# Mutating a minibinder against a DUF3387 domain

The surface this binder covers is mostly helical: a stripe of greasy side chains edged with charged ones, running from the target's N-terminus to a patch where its middle meets its C-terminal end. The target is a DUF3387 domain-containing protein from a Candidatus Bathyarchaeota archaeon, and the minibinder has 75 residues.

Target sequence: MKTEEAYRELQQIVTEINEIQRRRKELSDRELSIILPLERAFGKSMQIIESAKNLVSELEKENLLFPGWNQKTDAIKRVGLKVRALIRKIRGLTFEDREQLYKEIIDNLTKVG

Starting binder: SSLFDRNSAANELMRDRYYQNARRAARIAQEFHARGNRRVVDIALDLLAEIAEYGGLTPEQRAEFERIIREIRAS

Computed backbone of the complex, before any changes:
Amino acid sequence: MKTEEAYRELQQIVTEINEIQRRRKELSDRELSIILPLERAFGKSMQIIESAKNLVSELEKENLLFPGWNQKTDAIKRVGLKVRALIRKIRGLTFEDREQLYKEIIDNLTKVG
Amino acid sequence: SSLFDRNSAANELMRDRYYQNARRAARIAQEFHARGNRRVVDIALDLLAEIAEYGGLTPEQRAEFERIIREIRAS
Repeated sequence: MKTEEAYRELQQIVTEINEIQRRRKELSDRELSIILPLERAFGKSMQIIESAKNLVSELEKENLLFPGWNQKTDAIKRVGLKVRALIRKIRGLTFEDREQLYKEIIDNLTKVG
Repeated sequence: SSLFDRNSAANELMRDRYYQNARRAARIAQEFHARGNRRVVDIALDLLAEIAEYGGLTPEQRAEFERIIREIRAS
């Protein structure tokens, strides 16, 4: 690798980190918990962002994300039912794909609380 | 550090992207260390150290990069 290519690649790394941190300012951690697994599976789209915002809004309006919910098995299960309802609407997924998406989303939501 | 929000829980969501970036920085540091280009090495290691500290990496991933940093800085 040439020295000037190395400088460009290091700058690209900084740019990517700044872009990720900027996105965190525009979307909540709860929204990103859902968006990132969906984007990994399907690529970026405004439909993914809208679906994630709608699910988070629903979870919050129903008070499913109360303080400490991520420490209680029954509370996690209720959140999980809503996540499964979102995933069920997605066509063309195998059982294994659905389980992987569910696991990623619920793990992320539990981490951010 | 100016690149990262210190809230580590949210940084874990981005772990895979940060890990790949850390690998890129580590490869550059190792190559240019072997070539004796101190300036490139210093920049790459500073970036690698920041990602290892704040990038939400697993303990194993962090230890990997911290070892690389120590070995290059010790030589």

All structures and binding outcomes here are computer predictions, not measurements. Mutations are always in the binder, and each mutant is compared with the baseline, the best design so far.

1. Q: Is D5Y/F32I/L47M predicted to bind more tightly than the baseline? A: No, far more weakly. Originally, binder D5 forms a salt bridge with target R24, F32 covers the target's N-terminus, and L47 meets target I13 and V14. The mutant has no reliable placement, so its contacts cannot explain the loss.

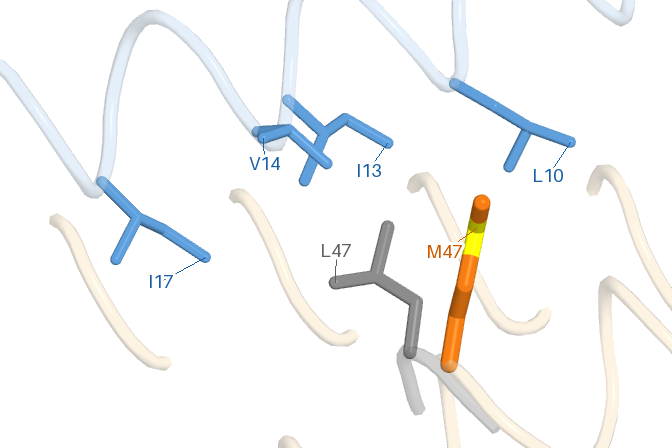
L47M, overlaid on the earlier pose near target L10, I13, V14 and I17, with the old side chain gray, the new one orange and target residues blue. These views use one predicted model apiece and draw its polar contacts as dashes; some don't hold up in repeat predictions, and the text doesn't count them.

2. Q: Does A25L/F32A/R35L compromise predicted binding? A: No, it roughly matches the baseline. The binder gives up F32's contacts with target M1, T3 and A6, and R35's hydrogen bond to the M1 backbone. Gains may compensate: L25 reaches target I13, and binder R27 pairs with target E9.

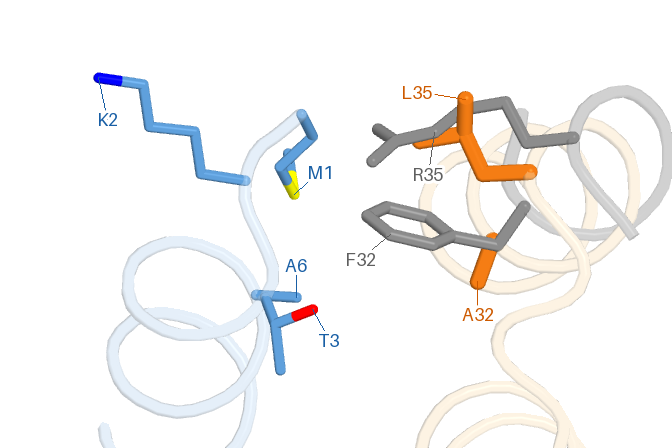
F32A/R35L beside target M1, K2, T3 and A6.

3. Q: Briefly: A9V/E12D/Y18K and predicted binding? A: Impaired. Binder V9 gains target V112, while position 12 loses a faint contact. Y18 rested against target I17 and I20 and hydrogen-bonded to Q21; lysine keeps only I20 and brings positive charge near target R24, a plausible cost.

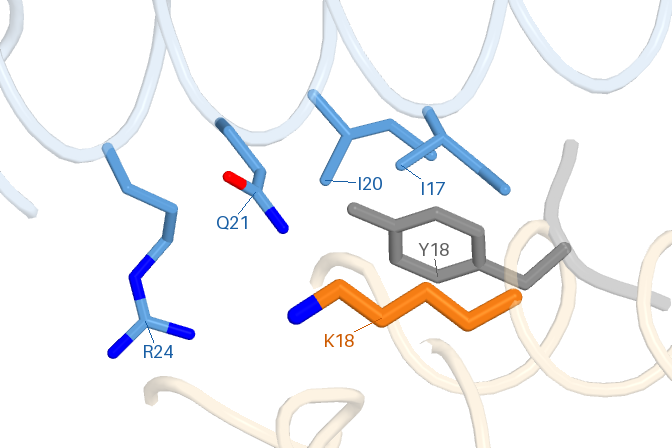
Y18K with target I17, I20, Q21 and R24.

4. Q: True or false: E12V/L13G is expected to outperform the baseline. A: False, it falls far behind. Binder E12 only grazes the target, but L13 nestles among target L32, N108 and V112. Glycine offers no side chain and destabilizes helices, which may be why the binder shifts position.

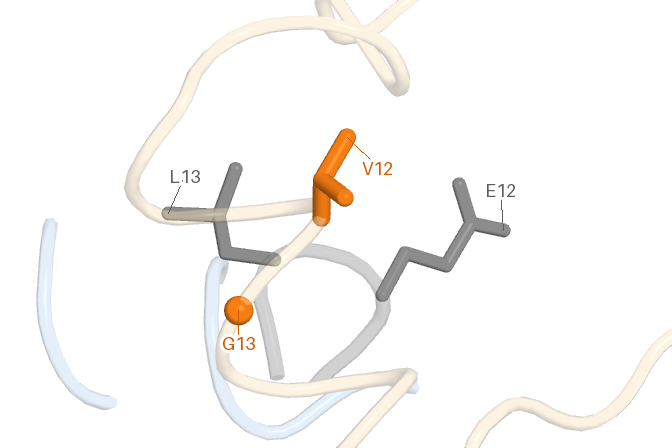
E12V/L13G, with the old binder overlaid on the new pose and no target residue close enough to draw.

5. Q: Does L13I bind more tightly in the model? A: No, binding is essentially unchanged. Isoleucine keeps leucine's contacts with target L32, N108 and V112 and adds K111. An equally large, greasy side chain apparently serves as well.

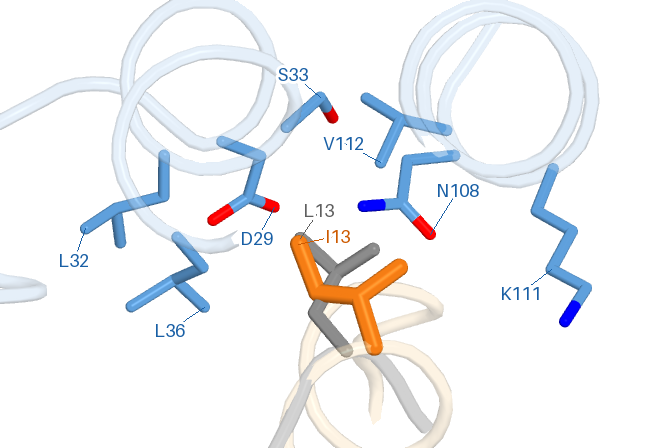
L13I among target L32, N108, K111 and V112.

6. Q: Does N7A/F32Y/R39L compromise predicted binding? A: Yes, it does. Binder Y32 adds hydrogen bonds to the backbone of target M1 and K2 but loses T3. Positions 7 and 39 shed faint contacts, and binder D5 loses its hydrogen bond to target Q21. No single cause stands out.

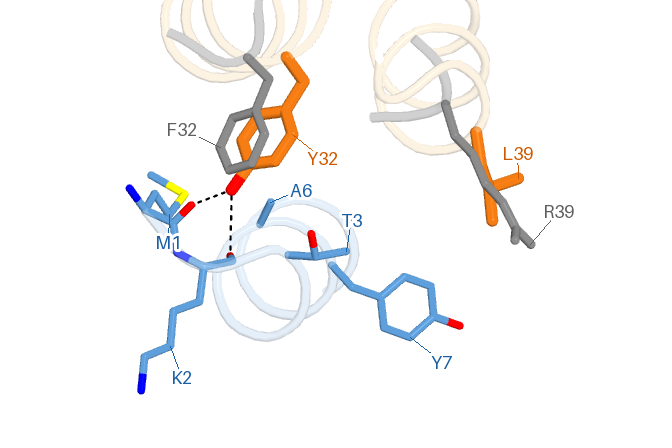
F32Y/R39L near target M1, K2, T3, A6 and Y7.

7. Q: Briefly: N21L and predicted binding? A: Improved, making this the new baseline. The binder's asparagine lay against target I13; leucine holds that contact and extends to E16. Putting a nonpolar group beside the greasy stripe probably avoids the cost of stripping water from an amide.

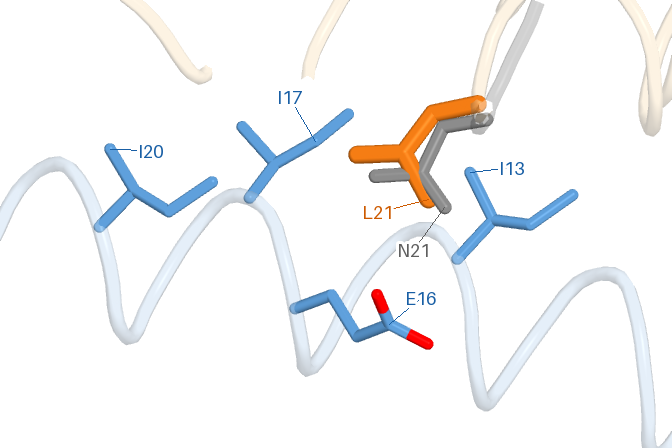
N21L with target I13, E16, I17 and I20.

8. Q: True or false: Y18L is expected to outperform the baseline. A: False, it underperforms. Leucine retains target I20 but loses the tyrosine's contact with I17 and hydrogen bond to Q21. The ring's reach, its hydroxyl or both seem useful here.

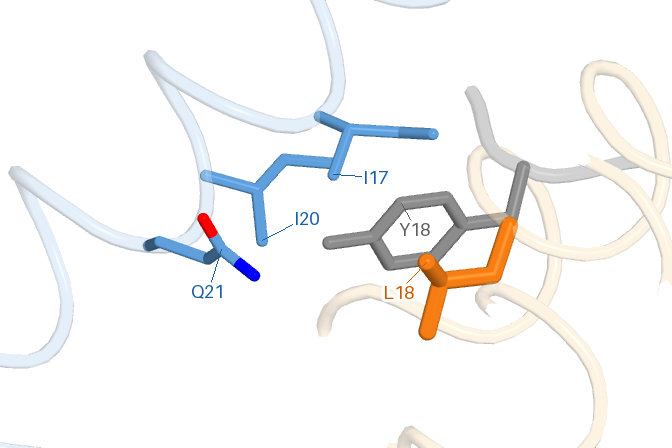
Y18L facing target I17, I20 and Q21.

9. Q: Is D5N predicted to bind more tightly? A: No, about equally. Binder D5 hydrogen-bonds through backbone to target Q21, whereas N5 merely brushes Q21 and K25. Neither that bond nor the negative charge appears essential.

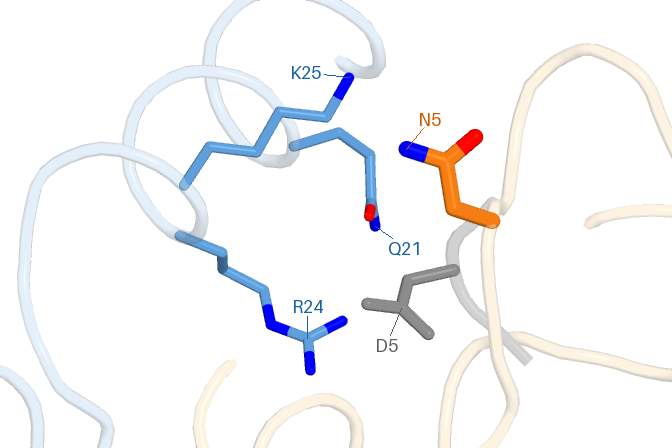
D5N near target Q21, R24 and K25.

10. Q: Does L13D/E31Y/N37Y compromise predicted binding? A: Yes, severely. Binder Y31 broadens contact with target M1, T3 and A6, while Y37 stays peripheral. D13, however, loses the patch around target L32, and the binder moves. A charge is likely unwelcome where leucine sat.

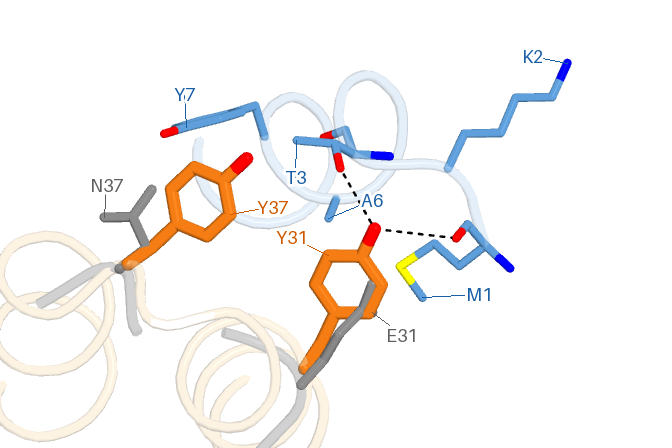
E31Y/N37Y near target M1, T3, A6 and Y7, with the old binder overlaid on the new pose.

11. Q: Briefly: L13Y/M14L/R17M and predicted binding? A: Greatly impaired. Binder Y13 trades target L32, N108 and V112 for L36 and R40, perhaps because the ring is too bulky for leucine's spot. Position 14 exchanges target I20 and L36 for R24, while M17 keeps I20. Either of the first two changes could be costly.

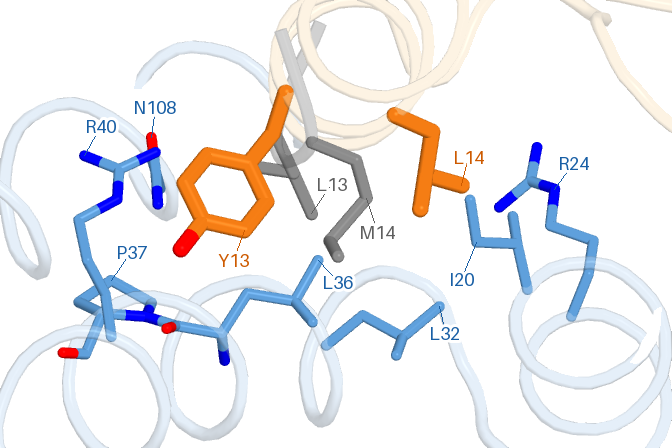
L13Y/M14L with target I20, R24, L32, L36, R40 and N108.

12. Q: True or false: A9G/Y18F/R35E is expected to outperform the baseline. A: False, it does worse. Binder F18 preserves contact with target I17 and I20 but lacks the hydroxyl to bond with Q21. E35 loses the hydrogen bond to target M1, and G9 may loosen the binder's helix. These effects cannot be separated.

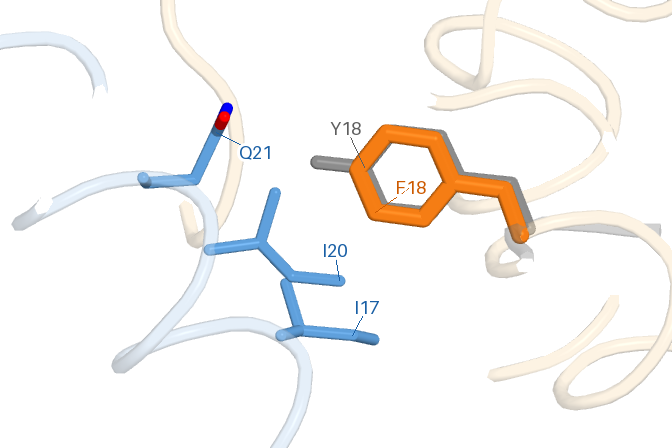
Y18F beside target I17, I20 and Q21.

13. Q: Does M14F/V40I bind more tightly in the model? A: Yes, and it becomes the baseline. Binder F14 keeps methionine's partners, target I20 and L36, and adds R24 and L32. I40 extends from target Y7 to T3 and A6. Both larger side chains plausibly fill spare room, though neither is tried alone.

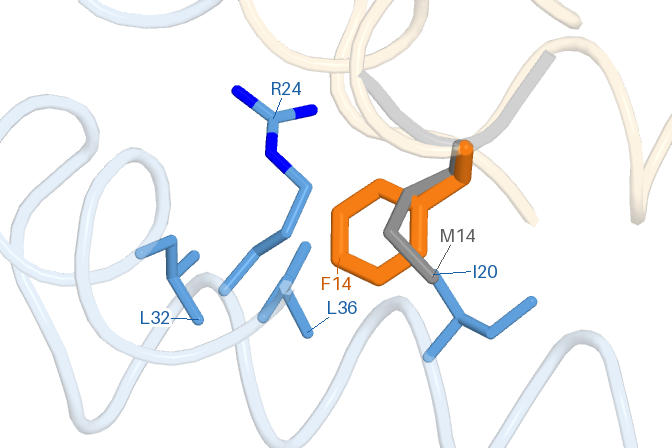
M14F against target I20, R24, L32 and L36.

14. Q: Does N7S/R17T/G55P compromise predicted binding? A: No, it improves it, and all three mutations join the baseline. Their own contacts don't explain why: binder S7 and P55 have no steady partners, and T17 forfeits arginine's salt bridge with target E16. The benefit may be indirect, since binder Y54 now hydrogen-bonds to target R24, A9 meets K111 and A44 regains L10.

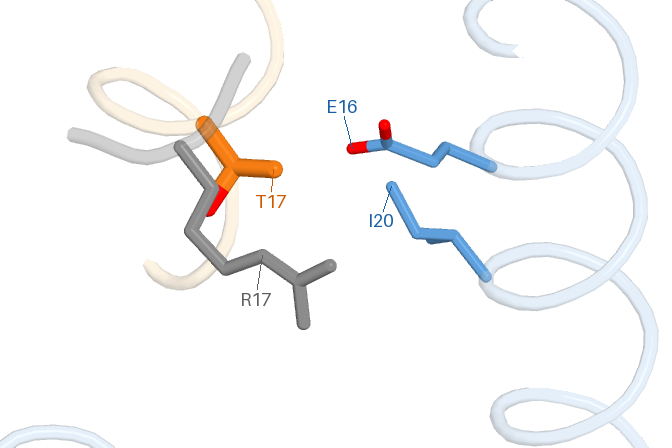
R17T near target E16 and I20.

15. Q: Briefly: L13D/Y18K and predicted binding? A: Severely impaired. Binder D13 abandons target L32, N108 and V112, K18 loses I17 and I20, and the binder slips out of place. Charged side chains presumably suit neither of these largely nonpolar patches.

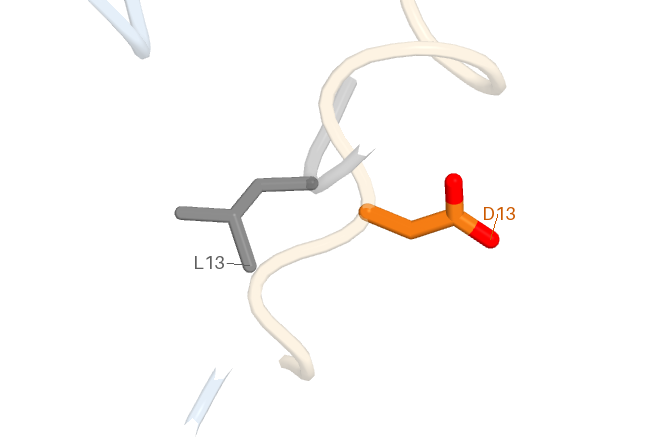
L13D, with the old binder overlaid on the new pose and no target residue near enough to draw.

16. Q: True or false: L13V/L47I/Y54A is expected to outperform the baseline. A: False, it trails badly. Binder V13 retains only target N108, I47 swaps I13 for L10 while keeping V14, and A54 loses the hydrogen bond to R24. Valine may be too short, though the other mutations could contribute.

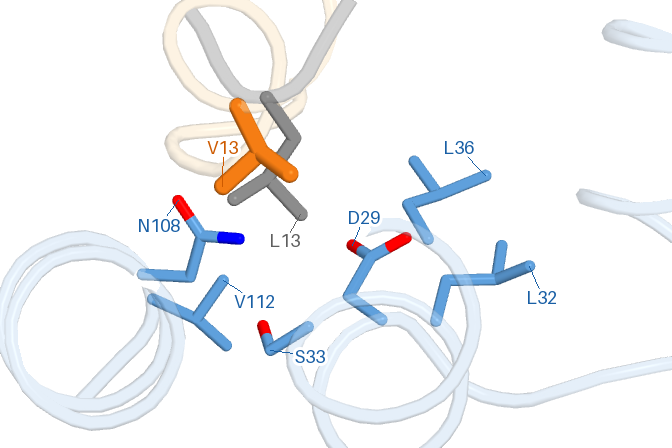
L13V near target L32, N108 and V112.

17. Q: Is T17L/R24Q predicted to bind more tightly? A: No, binding is essentially unchanged. Binder L17 firms up contact with target I20. Q24 stays against target I13 but replaces salt bridges to E9 and E16 with a hydrogen bond to E9. Either the changes offset each other or neither matters much.

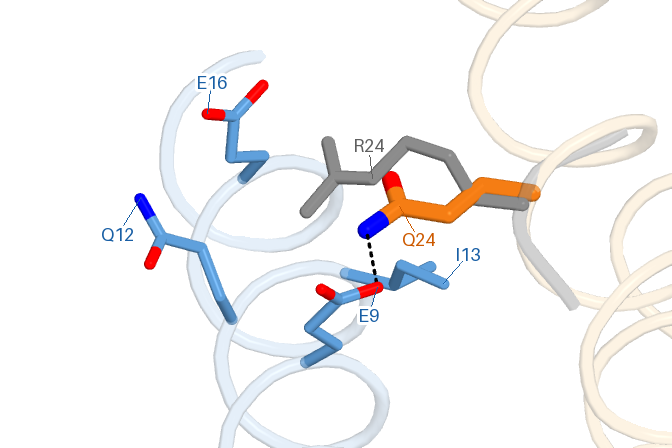
R24Q with target E9, Q12, I13 and E16.

18. Q: Does L13T compromise predicted binding? A: Yes, drastically. The smaller, polar threonine loses target L32, N108 and V112, and binder E12 also loses its salt bridge with target K111. Coming from a lone mutation, this is the clearest evidence that binder position 13 anchors the interface.

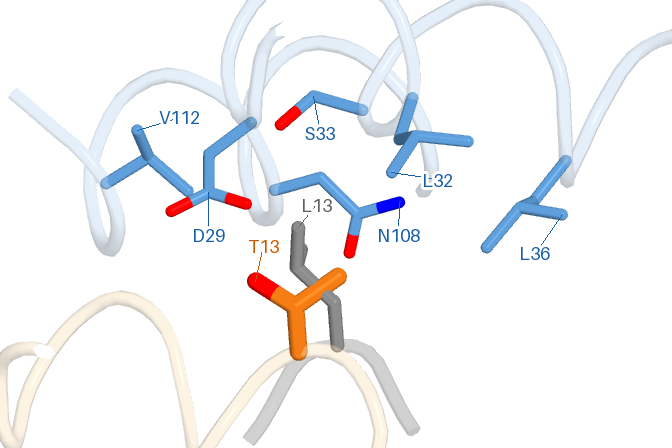
L13T near target L32, N108 and V112.

The best design is mutant 14, which carries N7S/M14F/R17T/N21L/V40I/G55P. It is predicted to bind far better than the starting binder, with a confidently modelled interface.

Final binder: SSLFDRSSAANELFRDTYYQLARRAARIAQEFHARGNRRIVDIALDLLAEIAEYPGLTPEQRAEFERIIREIRAS

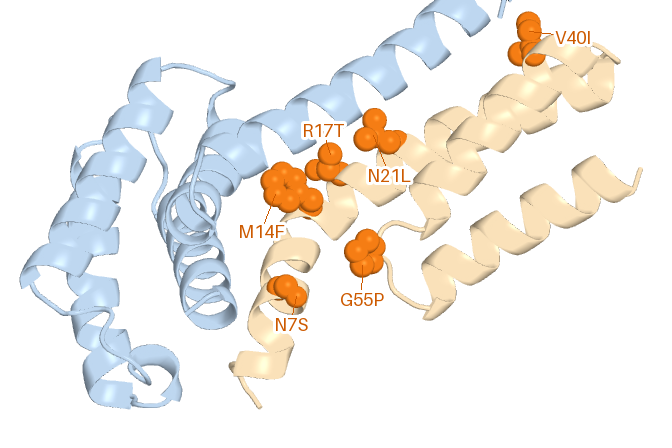
The final complex, with the target pale blue, the binder pale orange and side chains that differ from the start as orange spheres.

So what does this target want? Above all, the predictions favor leucine or isoleucine at binder position 13, against target L32, N108 and V112. Every mutant with something smaller, charged or aromatic there fares far worse, although only threonine is tried alone.

Along the greasy stripe, they favor binder Y18 over target I17 and I20, and L21 against target I13. Larger hydrophobics at binder positions 14 and 40, phenylalanine and isoleucine, help as a pair. Binder I28, I43, A44, L47 and I51 cover more of the stripe, though their individual worth is untested.

The edges look more forgiving: binder D5 can be replaced, and F32, R35 and R24 can go alongside other mutations without net predicted loss. The modelled results argue for keeping the central nonpolar patches well filled, and against shrinking binder positions 13 and 18 or putting charge on them.